The target was a universal stress protein from Silvimonas, and the binder was a 79-residue minibinder.

Target sequence: MSTVLIPVDGSPQALRAVQAALAFSNTEKFTRVVLLNVQPPLQGRVRALISEDRLYAIARDEARKAMAAAIDLVQRAGVILEQRLMIGPVAETVIETSHKVDASQIFMGTRGRGAAAALLLGSVAGKVVHLADVPVTLVN

Starting binder sequence: EKIKDPEKIKKVKWEIIEKIIKYLEENKDLELVMLYIQIKNKGNYIVYKFAFLVKNLNTGKYKRYRYIVKEKKKKKKKQ

The predicted pose of the binder on its target:
Amino acid sequence: MSTVLIPVDGSPQALRAVQAALAFSNTEKFTRVVLLNVQPPLQGRVRALISEDRLYAIARDEARKAMAAAIDLVQRAGVILEQRLMIGPVAETVIETSHKVDASQIFMGTRGRGAAAALLLGSVAGKVVHLADVPVTLVN
Amino acid sequence: EKIKDPEKIKKVKWEIIEKIIKYLEENKDLELVMLYIQIKNKGNYIVYKFAFLVKNLNTGKYKRYRYIVKEKKKKKKKQ
Repeated sequence: MSTVLIPVDGSPQALRAVQAALAFSNTEKFTRVVLLNVQPPLQGRVRALISEDRLYAIARDEARKAMAAAIDLVQRAGVILEQRLMIGPVAETVIETSHKVDASQIFMGTRGRGAAAALLLGSVAGKVVHLADVPVTLVN
Repeated sequence: EKIKDPEKIKKVKWEIIEKIIKYLEENKDLELVMLYIQIKNKGNYIVYKFAFLVKNLNTGKYKRYRYIVKEKKKKKKKQ
């Protein structure tokens, strides 16, 4: 089984990373796609205003929005799909998940939601490249 | 074989990334499409494999670049 891990945050780069992974041929044929959404922990003033139940509901809603287009693409391709929602520091959670699912490669966007358009590489992508012990493909 | 200097590996990765970024900044008609990064242990060498795909915004044509560095592993001295 060859598993690709694809973090998805609703950005156009993340969706193009899914498309690239599905189109990536030959020696990188993947039998399973793990789509991962990582919600950063809410802290401080916002956390104090929101109950724990509402925090989880917000995270689930944001994950659903972020992954919806990617899920559709993977399902249409007929590849085994696994979905994961995690709360935590984003890049570190990506790396931990890559080990847990025994990913052979990571595909992700060069930038996430809210990253400045002038930056080639977002901070999450840079950290993932630094920490990963499997090949990483960044898609713009 | 165990990688003996992870901080050096991170530094070398970033230096290569910075070279790619600088190249793209100096060639504004090229748009990055994809960047592939793999680090391999190969016997006594660490191999840094980078490949990137660009699109020329003026012509619409795609071009692939490969950047491969082989670095001999240094024996870590123990006191």

The site combined a target strand, V136 to V139, flanked by P135 and N140, with a neighbouring surface formed by the loop leucines L120 and L121 and the helical residues V129 and H130. In the starting design, the binder's first strand paired with the target strand through backbone hydrogen bonds, while its first helix laid K13, W14, I21 and L24 across the adjoining surface. All structures and outcomes described here were computed, and none was measured in a laboratory. Each round mutated the current lead, the best design up to that point.

In round 1, K13N was predicted to bind worse than the starting design. Binder K13 had rested against target V129 and H130 and hydrogen bonded to their backbone, whereas asparagine made no stable contact. The shorter side chain probably could not span the gap between the two helices.

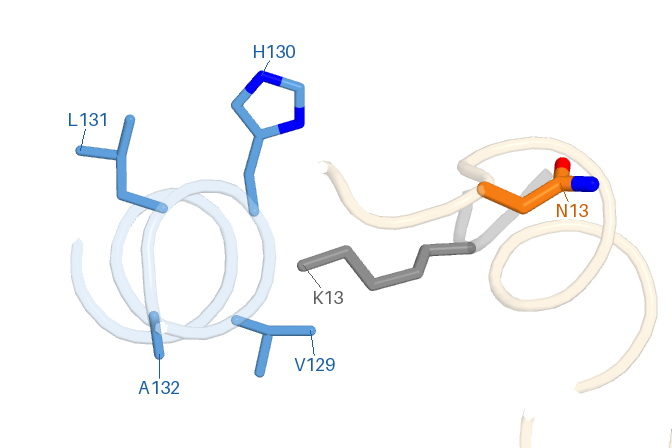
The K13N mutation, with the old side chain in gray, the new one in orange and target V129, H130, L131 and A132 in blue. Dashes in these pictures mark polar contacts in a single prediction; the description keeps to bonds found in a majority of the models.

Round 2 tested I17A, which also weakened predicted binding. This isoleucine on the binder's first helix only grazed target L121 and V129, and alanine kept just a faint contact with V129. Even a loosely fitted side chain may have helped to cover this hydrophobic patch.

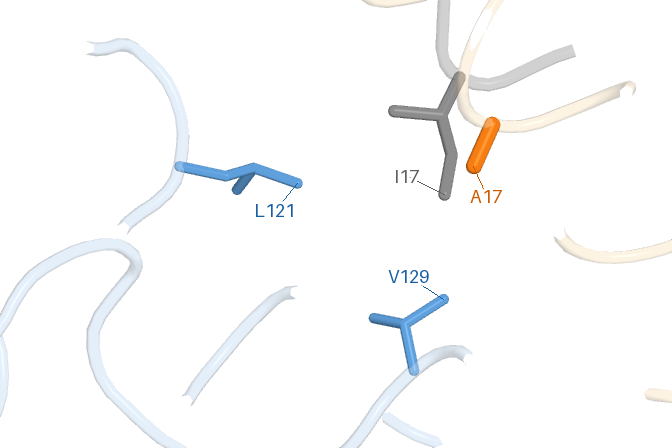
Binder I17A beside target L121 and V129.

The double mutant L35M/I37A of round 3 was predicted to bind worse. Both binder strand positions kept their backbone hydrogen bonds, to target L138 and V136 respectively, and methionine lay against L138 as leucine had. Alanine, however, lost the contact that I37 made with target V129. That loss was a plausible cause, although the two mutations were not tested separately.

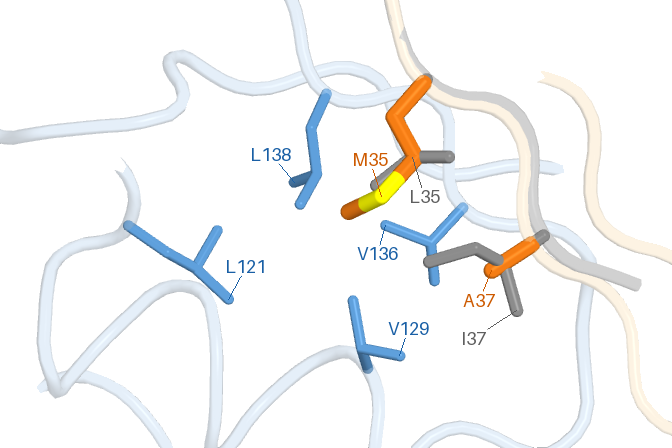
Binder L35M/I37A with target L121, V129, V136 and L138.

Round 4 introduced I17T/E18L, and the design was predicted to bind better. Binder T17 sat against target V129, which isoleucine had only brushed, while helix position 18 made no stable target contact as either residue. Elsewhere, binder K13 gained a hydrogen bond to the backbone of target A132, and binder I21 reached target L121. Threonine may have let the helix seat more closely, or leucine may have stabilized it, but neither could be credited alone. Both mutations were carried forward in the current lead.

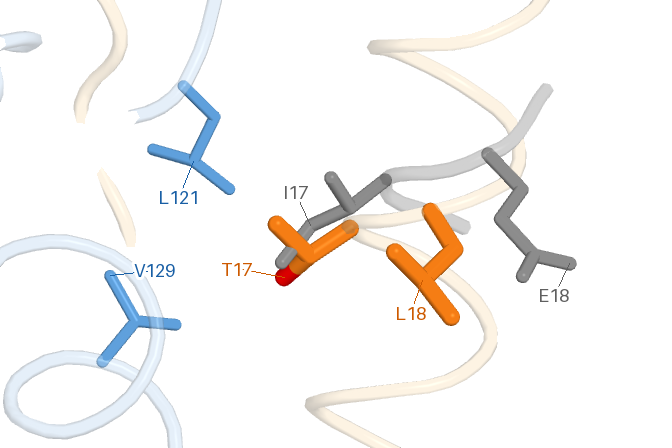
Binder I17T/E18L near target L121 and V129.

In round 5, K13G/E31Q was predicted to bind far worse than the current lead. Glycine gave up the lysine's hydrogen bonds to the backbone of target V129 and A132 and its contact with H130. Binder T17 and L24 also came away from target V129 and L120, respectively. Strand position 31 skimmed target N140 both before and after, so suspicion fell mainly on K13G, which removed a side chain and could also have loosened the helix.

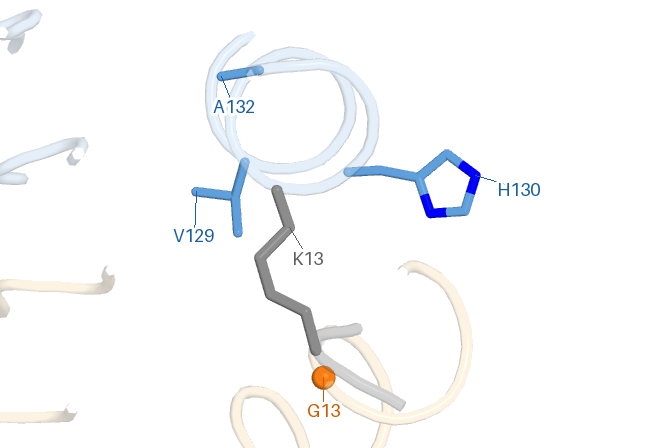
Binder K13G with target V129, H130 and A132.

With I37F in round 6, predicted binding was much worse. Binder I37 had fitted against target V129 while its backbone paired with V136. The phenylalanine variant could not be placed reliably on the target, leaving no new contacts to interpret. The aromatic ring may have been too large for the space between the target's strand and helix.

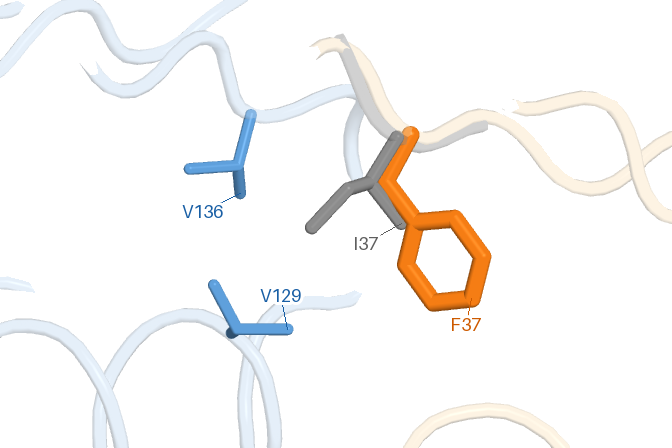
Binder I37F with target V129 and V136.

Round 7 brought K11N, which was predicted to bind worse. K11 in the binder's first helix had no persistent target contact, and asparagine only brushed target H130. Binder W14 lost its contact with that histidine, while binder K13 gained one with target V129. The cost may therefore have been indirect, through a small rearrangement of neighbouring side chains.

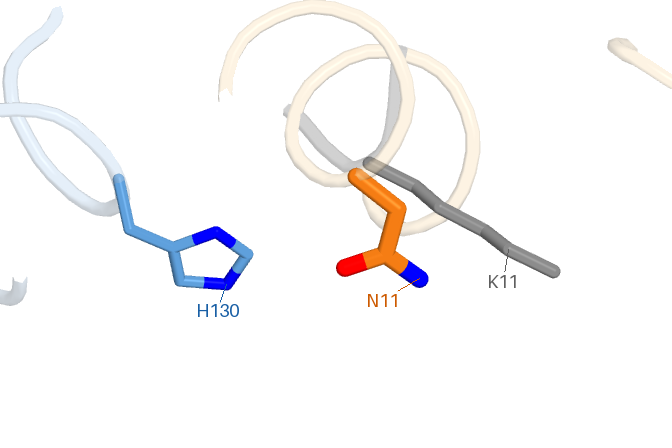
Binder K11N near target H130.

Y36H, in round 8, was predicted to bind better. Tyrosine on the binder's first strand had leaned on target P135, whereas histidine formed a hydrogen bond with target T137. The smaller polar ring apparently suited the threonine hydroxyl on the partner strand, adding a side-chain link to the backbone pairing. Y36H joined I17T/E18L in the current lead.

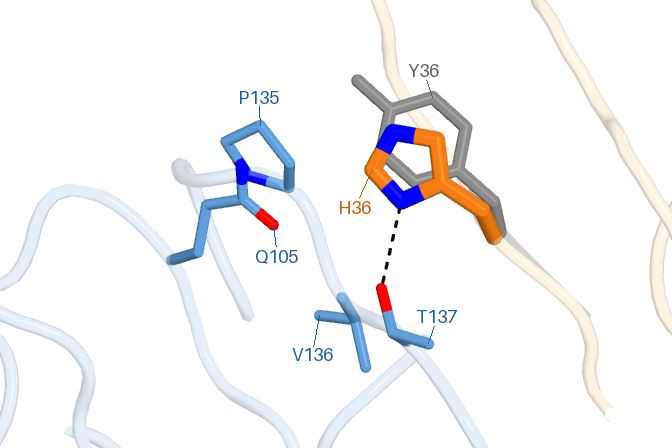
Binder Y36H with target Q105, P135, V136 and T137.

In round 9, K10R/I21F left predicted binding essentially unchanged. Binder K10, in the first helix, had only grazed target H130 and L131, while arginine lay against H130 and formed a salt bridge with target D133. At binder position 21, phenylalanine kept target L121 but exchanged L120 for L138. Binder W14 lost its contact with target V129, and binder E25 lost a hydrogen bond to the backbone of target L120. Gains and losses may have cancelled, and the pair was not kept.

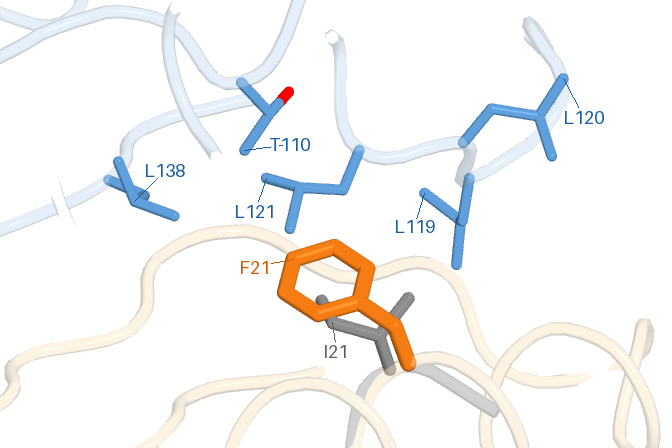
Binder I21F among target T110, L119, L120, L121 and L138.

Round 10 combined K13L/E25I, giving a design predicted to bind far worse. Leucine touched target L121 and V129 but could not replace the lysine's hydrogen bonds. Further along the binder helix, isoleucine lost both the hydrogen bond and the packing that E25 had made with target L120. The binder shifted, bringing its I9 onto target H130 and taking its W14 off target G126, V129 and H130. Losing polar anchors probably let the helix slide, though this round could not apportion the effect.

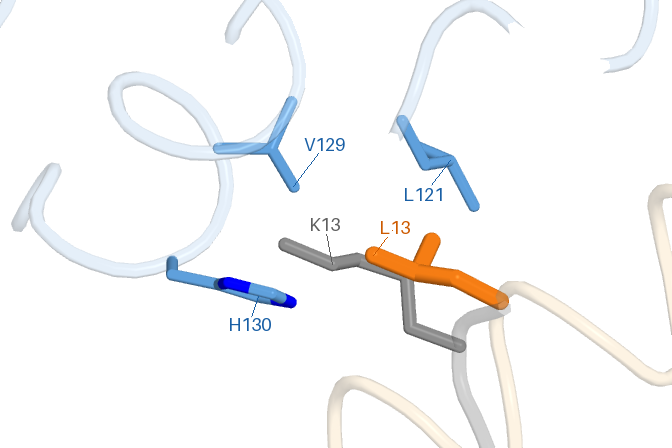
Binder K13L with target L121, V129 and H130, the old binder superimposed on the new pose.

K10R alone, in round 11, was predicted to bind about as well as the current lead. Arginine again made fuller contact with target H130 than lysine had, this time without the salt bridge, and binder W14 again lost target V129. One contact appeared to have been traded for another, and lysine was retained.

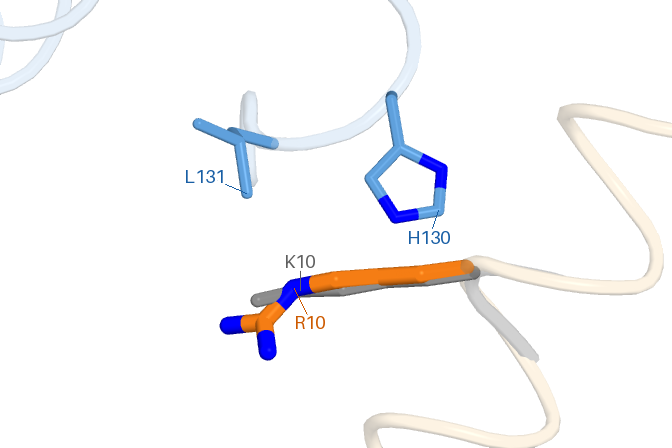
Binder K10R beside target H130 and L131.

Round 12 tested L32M, with no appreciable change in predicted binding. Methionine on the binder's first strand preserved the contact with target L120 and the backbone hydrogen bond to N140, and it also reached T110. Binder K10 gained a salt bridge with target D133. A flexible hydrophobic chain thus seemed an acceptable substitute for leucine, but it was not adopted.

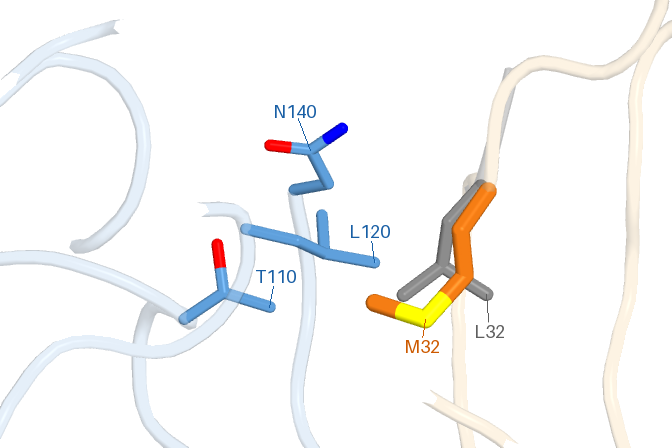
Binder L32M with target T110, L120 and N140.

At the same position, L32Y was predicted to bind worse in round 13. Tyrosine kept the leucine's interactions, added packing against target T110 and N140, and hydrogen bonded to T110 and the backbone of target L138. These added contacts did not explain the outcome. Accommodating a rigid ring and its hydroxyl may have cost more than they returned.

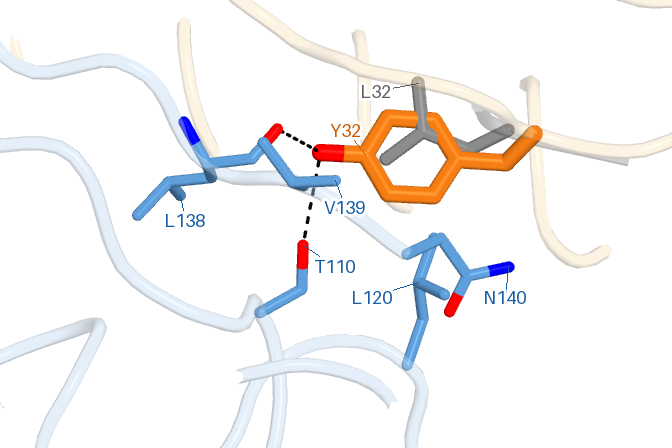
Binder L32Y with target T110, L120, L138, V139 and N140.

In round 14, L35V made predicted binding far worse. Like leucine, valine on the binder strand paired with the backbone of target L138 and lay against that residue, so the contacts offered no explanation. Valine is shorter and branches closer to the backbone, and it may have filled the space less completely.

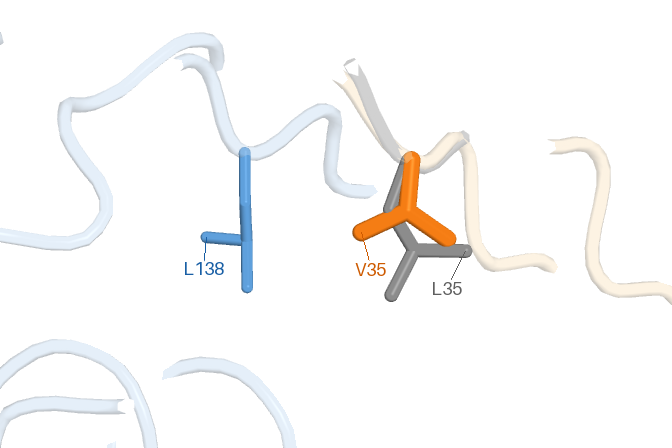
Binder L35V against target L138.

The L32I variant of round 15 was predicted to bind worse. Its contact with target L120 and backbone hydrogen bond to N140 were preserved, leaving the cause unclear. Taken with methionine and tyrosine, the result suggested that binder position 32 preferred a nonaromatic hydrophobic chain without a branch at the beta carbon.

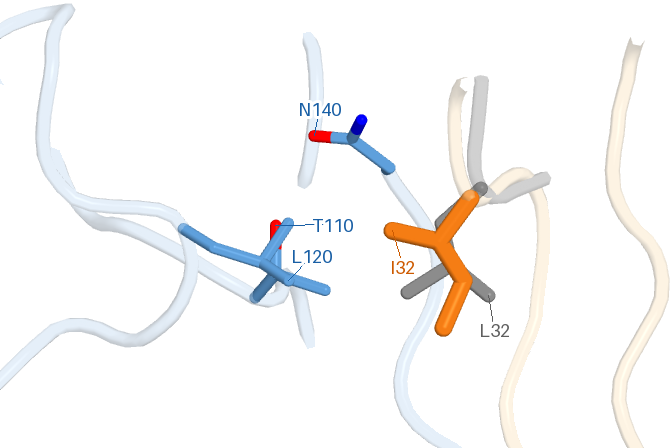
Binder L32I with target T110, L120 and N140.

Round 16 examined K13L alone, and it was predicted to bind far worse. Leucine touched target V129 but lost the hydrogen bonds to the V129 and A132 backbone. The binder again shifted, and its W14 left target G126, V129 and H130. K13L was therefore sufficient for a large loss without E25I. Asparagine, glycine and leucine all lack lysine's combination of reach and a hydrogen-bonding tip, which probably held the helix in place.

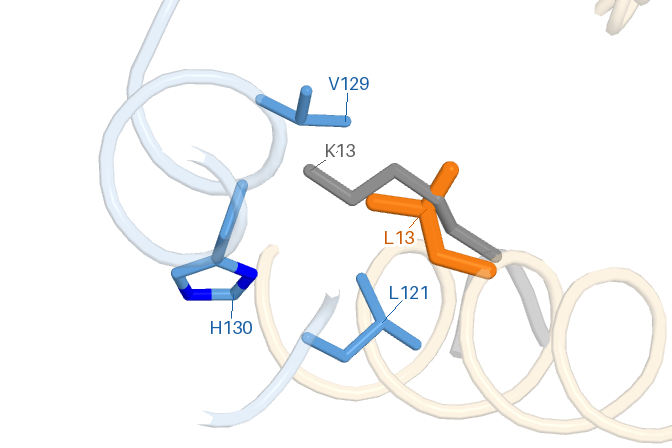
Binder K13L near target L121, V129 and H130, with the old binder overlaid on the new pose.

Predicted binding was much the same with M34L in round 17. Methionine on the binder's first strand had rested on target T137, and leucine touched both T137 and V139. The position seemed to accept either hydrophobic chain, and the current lead kept methionine.

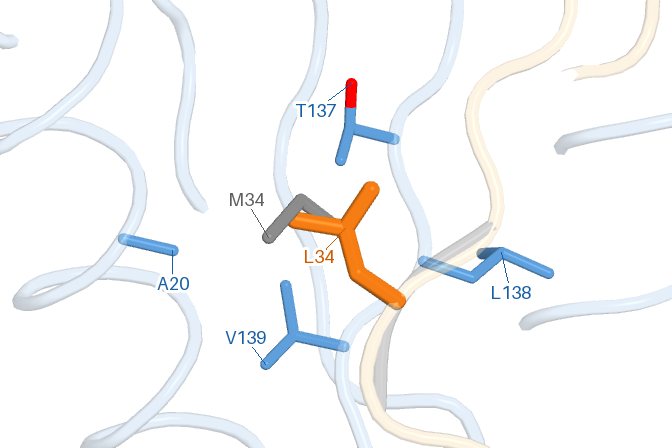
Binder M34L with target A20, T137, L138 and V139.

In round 18, K10R/Y67K was predicted to bind on a par with the current lead. Arginine replaced the lysine's glancing contacts with packing against target H130 and a salt bridge to D133. Position 67, on the binder's third strand, had no stable target contact before or after. As in the other K10R variants, the added interactions brought no evident benefit, and neither mutation was kept.

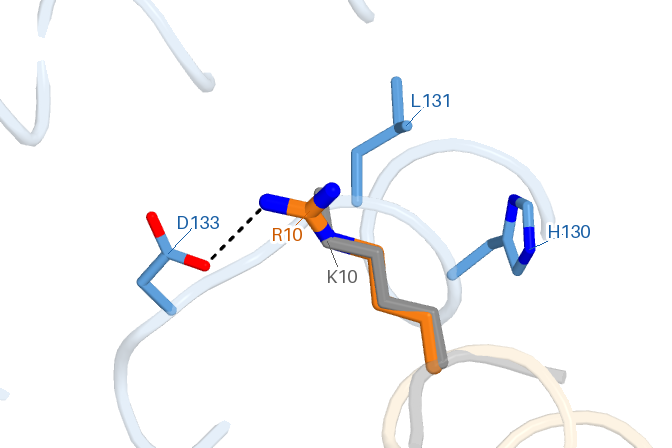
Binder K10R with target H130, L131 and D133.

The best design overall carried I17T/E18L/Y36H. It was predicted to bind far better than the starting design, and its interface was modelled with confidence.

Final binder sequence: EKIKDPEKIKKVKWEITLKIIKYLEENKDLELVMLHIQIKNKGNYIVYKFAFLVKNLNTGKYKRYRYIVKEKKKKKKKQ

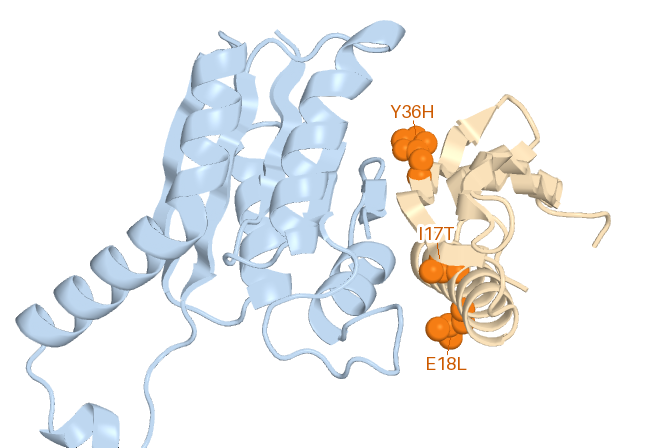
The final complex, with the target in pale blue, the binder in pale orange and the side chains of I17T/E18L/Y36H as orange spheres.

Overall, the predictions favored a binder that paired a strand with target V136 to N140 and supported it with closely fitted side chains. On the binder, these were leucine or methionine at 32 and 34, leucine at 35 against target L138, histidine at 36 to hydrogen bond with target T137, and isoleucine at 37 against target V129. On the binder helix, they favored the long hydrogen-bond donor K13, directed at the backbone of target V129 and A132, and T17 together with L18. Binder W14, I21, L24 and E25 covered the target surface from L120 to H130, although none was mutated alone.

The predictions disfavored short or purely hydrophobic replacements for binder K13, asparagine at 11, alanine at 17, tyrosine or isoleucine at 32, valine at 35 and phenylalanine at 37. Extra contacts at binder positions 10, 32 and 34 did not improve predicted binding, which suggested that side-chain shape and well-placed hydrogen bonds mattered more at this site than adding contacts.